A minibinder for a helix-turn-helix protein from Akkermansia glycaniphila

The surface covered by the binder was a largely helical patch on a helix-turn-helix protein from Akkermansia glycaniphila, where leucine, phenylalanine and methionine lay among polar side chains and an arginine. The binder was a 78-residue miniprotein. All structures and outcomes described here were computed, and none was measured in an experiment.

Target sequence, possibly one domain of a larger protein: MKKGQNIIGAQVRKRRNQLHLSQNRFATSCQLNGWQLSRETLSKIEAGLRCVTDAETLFLSQMLSCPVNYLMEGAQHDNILQAMRHSRDTGDGTAEHLEHDA

Starting binder: SEEEEYDEEGENEEEDALLTREDLLAIVYHFGRVRGKISPRLARKYKKKIIRLIKQGASVRRVKRAMRRAIRAVRAAQ

Predicted complex (target, then binder):
């Protein structure tokens, strides 16, 4: 699996630890709130090894009692571009307009 | 309606087996923080009921069911 698939994972982990919630406790809370998020998938999100959608990002911000902007903080330009490339790989569309940085 | 989940209460036995009473309490307090900002009185009411269940030794499955009901009730009051 490749890193860089999302830009929020580090802040999700940081905020979860600030709330003193283990991955298992937090994943269970998410499941109870309608997202069947396993601890393993949460671990992948935090490590940047899984793409996240805008809806998943908003859900996480609500469960972590923080603004979405907090989850987006610190993302570097290269990380953003890398995450955008992984988003194209999960879609059936082409990525020709984002290949100019080579 | 959603597809009936054949794993609704028993499919996550491995993850449920890892949940201690302390884990359930932490999860209920987290519910109170998340939902207490939106509906403080209602969230506090359900939090107390669920804490009582946990202290009485209710199973993980029963506690999770009670929490889902509480979450739905708070959402309906929004």
């Amino acid at each position: 699996m490749k890193k860089g698939q999302n830009i929020i994972g580090a802040q999700v982990r940081k905020r979860r630890n600030q709330l003193h919630l283990s991955q298992n406790r937090f994943a269970t809370s998410c499941q109870l709130n309608g997202w069947q998020l396993s601890r393993e998938t949460l671990s992948k999100i935090e490590a940047g090894l899984r793409c996240v959608t805008d809806a998943e990002t908003l859900f996480l911000s609500q469960m972590l009692s923080c603004p979405v902007n907090y989850l987006m903080e610190g993302a570097q330009h290269d990380n953003i571009l890398q995450a955008m490339r992984h988003s194209r790989d999960t879609g059936d569309g082409t990525a020709e307009h984002l290949e100019h940085d080579a | 309606s959603e597809e009936e989940e054949y794993d609704e209460e028993g499919e996550n036995e491995e993850e449920d087996a890892l949940l201690t009473r302390e884990d359930l309490l932490a999860i209920v307090y987290h519910f109170g923080r998340v939902r207490g900002k939106i509906s403080p009185r209602l969230a506090r009411k359900y939090k107390k009921k669920i804490i009582r269940l946990i202290k009485q030794g209710a199973s993980v499955r029963r506690v999770k069911r009670a929490m889902r009901r509480a979450i739905r009730a708070v959402r309906a009051a929004q």

In the starting model, the binder's third helix lay across target L21, R25, F26, T28, S29 and M63 and reached N33. Its fifth helix rested against target L32 and N33, and its second helix met Q31. Each step made one or more replacements in the best design so far, called the reference, and was judged against it.

Step 1. The replacement V34N changed a valine in the binder's third helix that rested against target M63. Predicted binding was greatly reduced. No reliable bound arrangement emerged, so the asparagine's contacts are unknown. A polar amide probably made a poor substitute for a compact hydrocarbon beside methionine, since it gives up hydrogen bonds to water when buried. The starting design remained the reference.

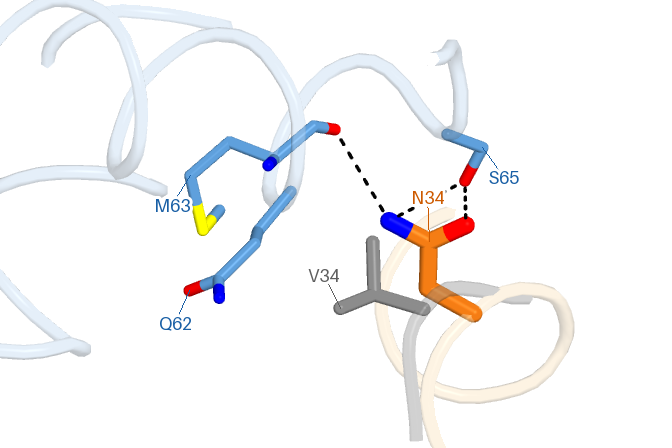
V34N near target Q62, M63 and S65, with the old side chain in gray, the new one in orange and target residues in blue. Throughout, dashed lines are the polar contacts of just the one model drawn; some don't hold up in repeat predictions, and the text doesn't count them.

Step 2. K37Q removed the charge from a third-helix lysine that only grazed S65, in a target loop. Predicted binding was essentially unchanged, and the replacement was not kept. Glutamine grazed the same serine, while elsewhere the hydrogen bond from binder E15 to target Q31 disappeared. Apparently neither that bond nor the lysine's charge counted for much.

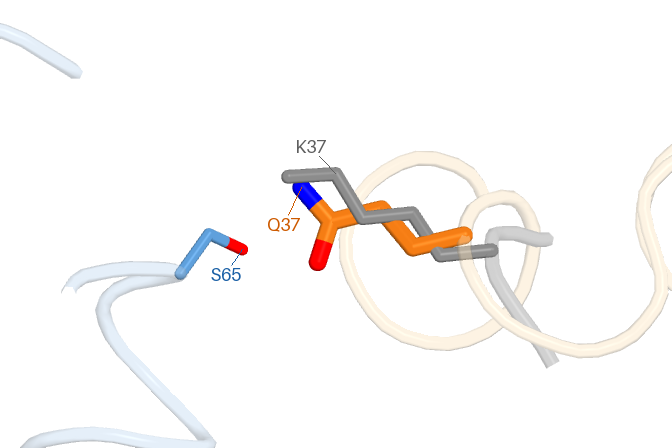
K37Q beside target S65.

Step 3. L18F and I27V were made together. Binder L18, in the second helix, brushed target N24, and I27, in the third, lay against target R25 and T28. The pair came out behind in the prediction and was dropped. Phenylalanine still only brushed N24, while valine kept the isoleucine's partners and added target S29. Binder R35 lost its hydrogen bond to target N33, and both it and binder R33 made new contacts in the region of target Q62 and S65. The smaller valine may have let the helix settle differently, but the effects of the two replacements could not be separated.

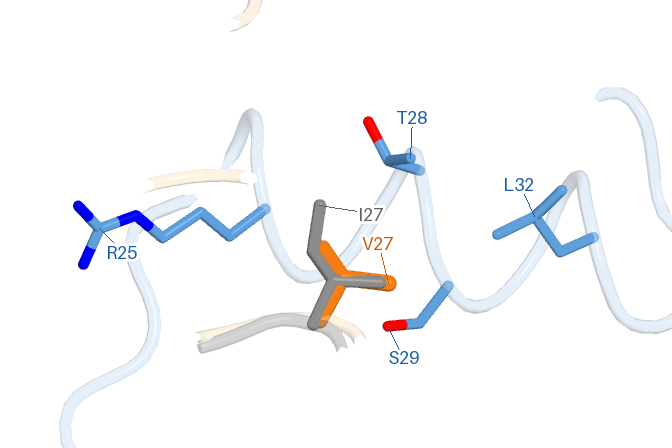
I27V with target R25, T28, S29 and L32.

Step 4. E22L and I27T both altered the binder's third helix, where E22 lightly touched target R25 and I27 pressed against R25 and T28. Together they were predicted to destabilize the complex severely and were discarded. The model could not place the binder with confidence. Losing a negative charge near the arginine could have hurt, as could exchanging isoleucine for a smaller, more polar residue.

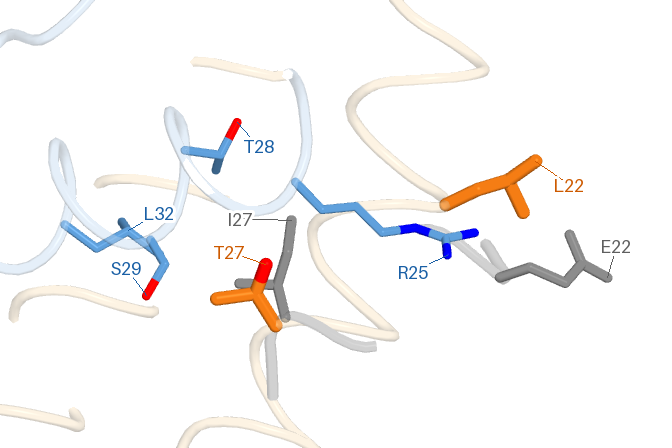
I27T and E22L with target R25, T28, S29 and L32.

Step 5. I27D, made alone, put an acid in place of the isoleucine that lay against target R25 and T28. This design fell far behind in the prediction and was not retained. It had no dependable docked structure. Although an aspartate near an arginine might seem attractive, this position probably needed nonpolar bulk to cover the carbon atoms of the target side chains. That reading also fitted the valine and threonine variants.

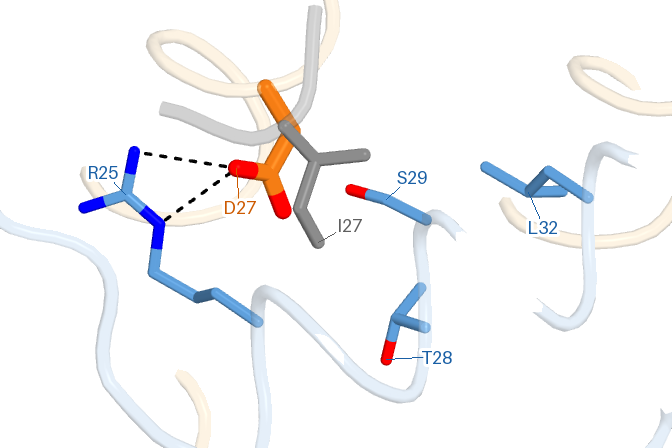
I27D with target R25, T28, S29 and L32.

Step 6. D23N converted a third-helix aspartate to its neutral amide. The aspartate had lain against target R25 and formed a salt bridge with it. Predicted binding dropped sharply, and the reference stood. No convincing complex was found. Because asparagine is almost the same size and shape, the missing negative charge was the likeliest cause.

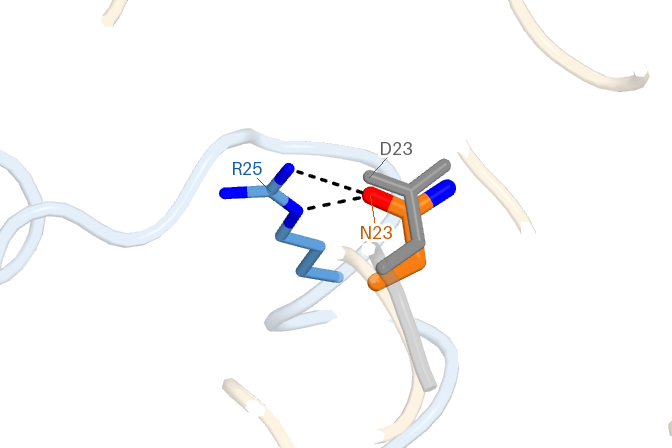
D23N beside target R25.

Step 7. E15K reversed the charge of the second-helix glutamate that was hydrogen-bonded to target Q31. The replacement was predicted to destabilize the complex and was set aside. Lysine lost the bond and only skimmed target S38, while the backbone of binder R33 gained a hydrogen bond to target S65. The Q31 bond had vanished harmlessly in step 2, so a more plausible cost was bringing a positive charge near target R39.

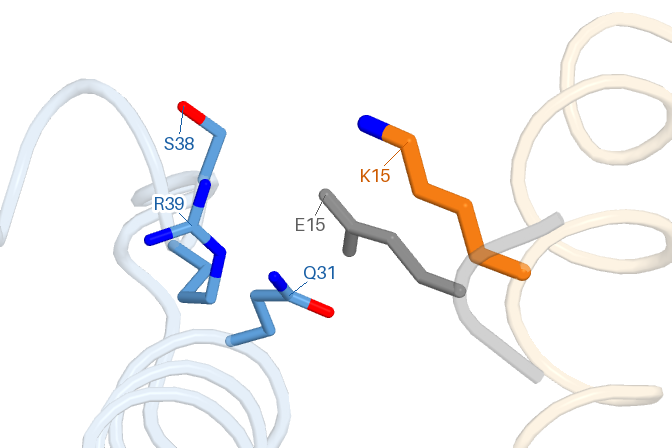
E15K with target Q31, S38 and R39.

Step 8. E15V and Y29R were introduced together. Binder E15 again started with its hydrogen bond to target Q31, whereas binder Y29, in the third helix, had no persistent contact with the target. Predicted binding was improved, and this design became the reference, carrying both replacements forward. Neither new side chain touched the target steadily, so contacts did not explain the gain, and neither could be credited alone. The result did confirm that the modelled complex could do without the bond to Q31.

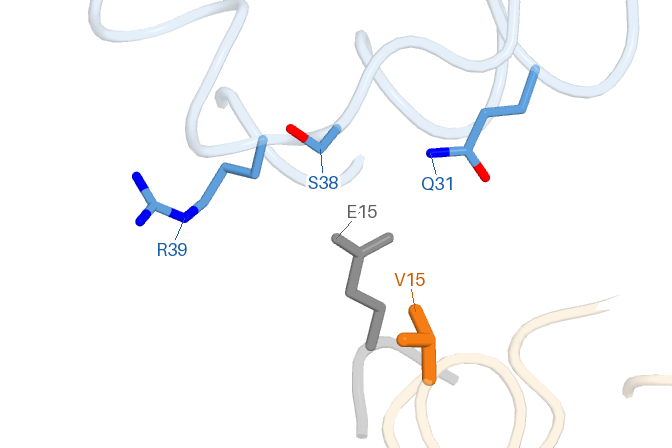
E15V with target Q31, S38 and R39.

Step 9. V34L enlarged the binder valine that sat against target M63 while keeping it hydrophobic. The prediction put this design far behind the reference, and valine was retained. The binder had no well-defined placement. Taken with the asparagine of step 1, this suggested that shape mattered as well as nonpolar character, with the longer leucine perhaps crowding a space that suited valine.

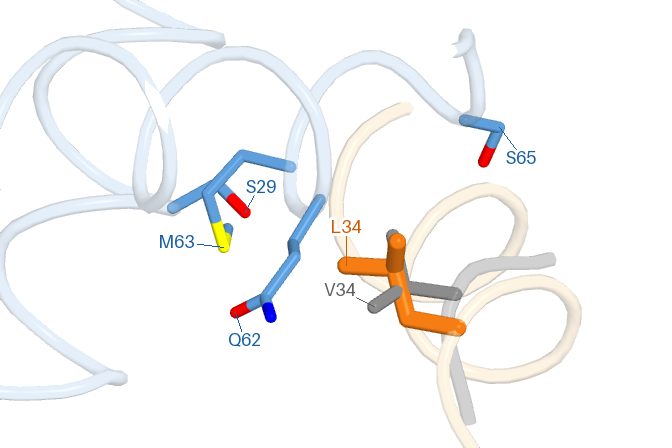
V34L with target S29, Q62, M63 and S65.

Step 10. K47Y replaced a lysine in the binder's fourth helix that made no lasting contact with the target. Predicted binding was much reduced, and the replacement was rejected. Tyrosine made no lasting contact either, leaving the loss unexplained by the interface. An effect on the binder's own fold was possible but not established.

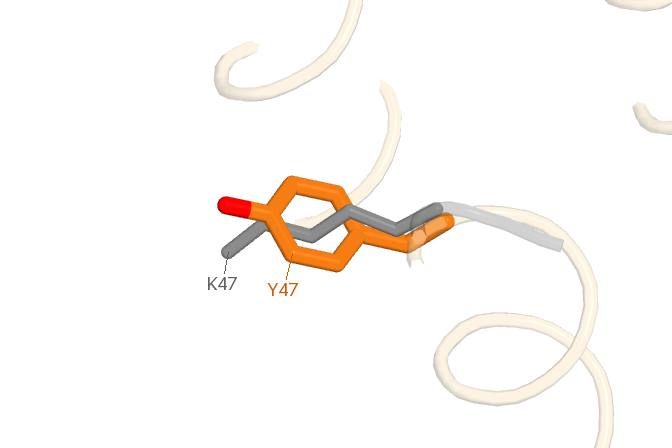
K47Y, with no target residue close enough to be drawn.

Step 11. H30N and G32L were paired in the third helix. Binder H30 nestled among target L21, F26, S29 and M63, hydrogen-bonding to S29 and to the backbone of M63; binder G32 had no regular target partner. A large destabilization of the complex was predicted, and neither replacement was kept. No trustworthy binding geometry remained. Asparagine probably could not match the ring's combination of packing and hydrogen bonding, although a leucine in place of glycine might also have disturbed the binder's fold.

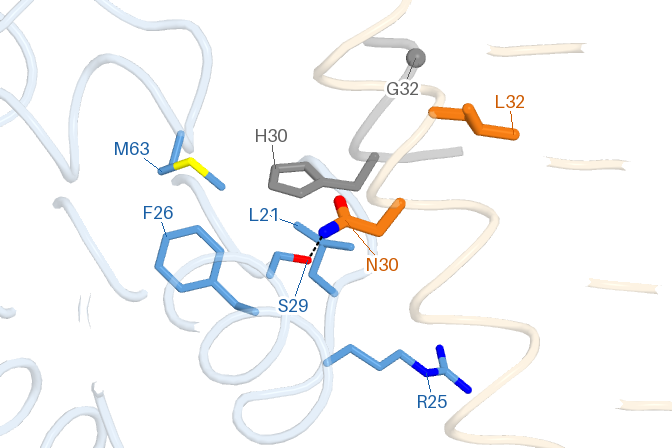
H30N and G32L with target L21, R25, F26, S29 and M63.

Step 12. L19Y changed a leucine in a binder loop that made glancing contact with target N24 and T28. The variant came out far behind in the prediction and went no further. Yet the tyrosine lay against T28 and formed a hydrogen bond to it. These added contacts did not account for the outcome; the larger ring may have been hard to accommodate in the loop.

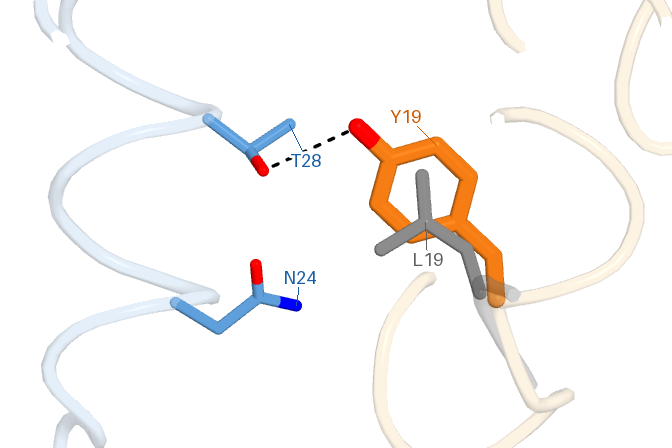
Binder replacement L19Y with target N24 and T28.

Step 13. K37V placed a short, branched side chain where the binder's lysine had grazed target S65. Predicted binding was reduced, so lysine stayed. Valine lightly touched target N33 and Q62 instead. Binder H30 lost its packing against target S29 and binder R35 its hydrogen bond to target N33, while binder R33 and R35 made new contacts around target Q62 and S65, much as in step 3. Since glutamine had been tolerated, the cause was probably less the lost charge than valine's shape or nonpolar character, which may have shifted this end of the helix.

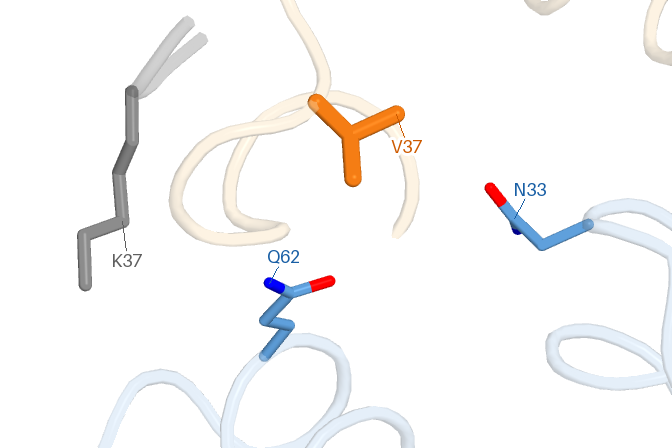
K37V with target N33 and Q62, the old binder laid onto the new pose.

Step 14. R33L replaced a third-helix arginine that, in the reference, leaned against target L19. It was predicted to destabilize the complex greatly and was abandoned. The model gave no credible bound position. Leucine might seem a natural partner for another leucine, but arginine may have had the reach to touch it while leaving a charged tip in water.

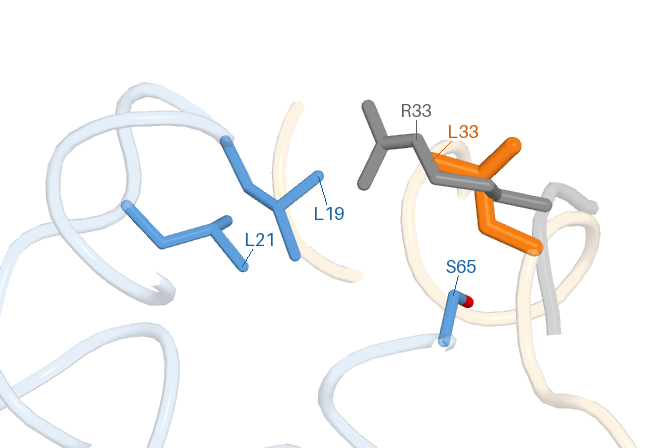
Binder replacement R33L with target L19, L21 and S65.

Step 15. A26E introduced a longer, acidic side chain at a third-helix alanine that sat against target R25. Predicted binding fell steeply, and the reference was left as it was. The binder could not be docked with any certainty. The helix probably approached the arginine too closely here to admit a glutamate, despite the complementary charge.

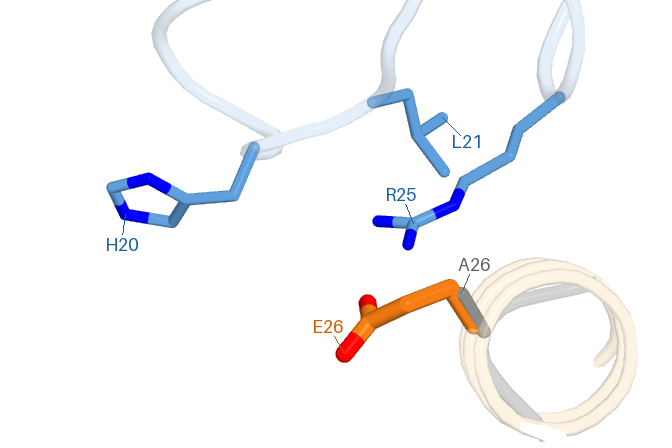
A26E with target H20, L21 and R25.

Step 16. R35Q exchanged the third-helix arginine that was hydrogen-bonded to target N33 for a shorter, neutral residue. The replacement was predicted to stabilize the complex, and the design became the new reference. Glutamine kept a hydrogen bond to N33, so a change of partner did not explain the gain. An amide can both donate and accept hydrogen bonds with asparagine, and it may have served here without the cost of confining a long, charged side chain.

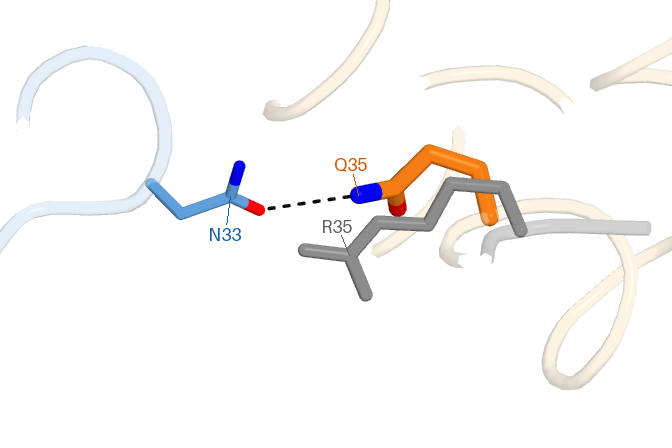
R35Q beside target N33.

Step 17. G10P replaced a glycine in the binder's first helix that had no stable contact with the target. The design came out about level in the prediction, and the replacement was not adopted. Proline likewise stayed clear of the target. It often disrupts helices, but any local effect was apparently too remote to matter.

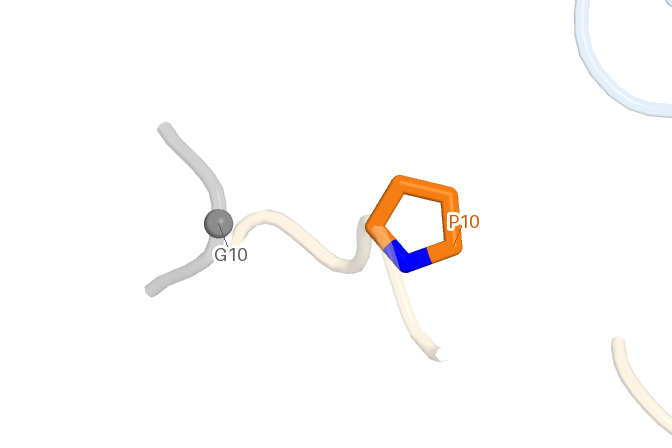
G10P, with the old binder laid onto the new pose and no target residue close enough to be drawn.

The best design overall was that of step 16, carrying E15V, Y29R and R35Q. Its predicted binding was greatly improved over the start, and its interface was modelled with confidence.

Final binder: SEEEEYDEEGENEEVDALLTREDLLAIVRHFGRVQGKISPRLARKYKKKIIRLIKQGASVRRVKRAMRRAIRAVRAAQ

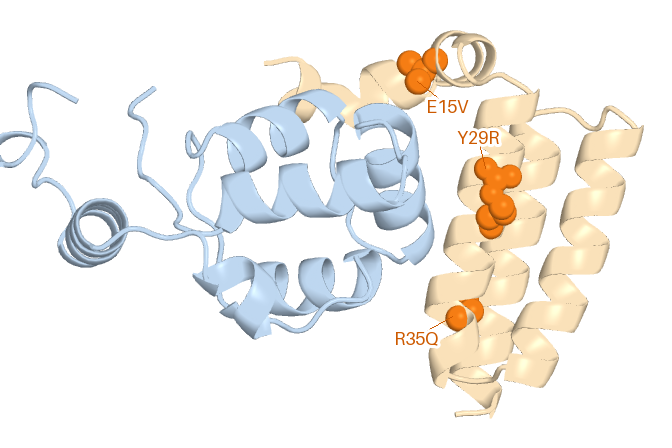
The whole final complex, with the target in pale blue, the binder in pale orange and the side chains that differ from the start as orange spheres.

For this target, the predictions favored a closely fitted third helix. Around target R25, they called for a negative charge at binder position 23, a small residue such as alanine at 26 and the nonpolar bulk of isoleucine at 27. Further along, they favored arginine at 33 against target L19, a compact valine at 34 against target M63, and glutamine at 35 bonded to target N33. Binder H30 filled the site among target L21, F26, S29 and M63, although it was never replaced alone. In the fifth helix, binder K64, M67, R68 and I71 covered target L32, with I71 also touching target N33 and R75 hydrogen-bonding to it; these positions were untested.

The predictions argued against neutralizing binder D23, putting an acid at 26 or 27 merely because an arginine was near, and making position 34 larger or polar. They also disfavored lysine at 15, leucine at 33, valine at 37 and tyrosine at 19 or 47. The hydrogen bond to target Q31 was dispensable, and added contacts at the margins did not by themselves improve predicted binding.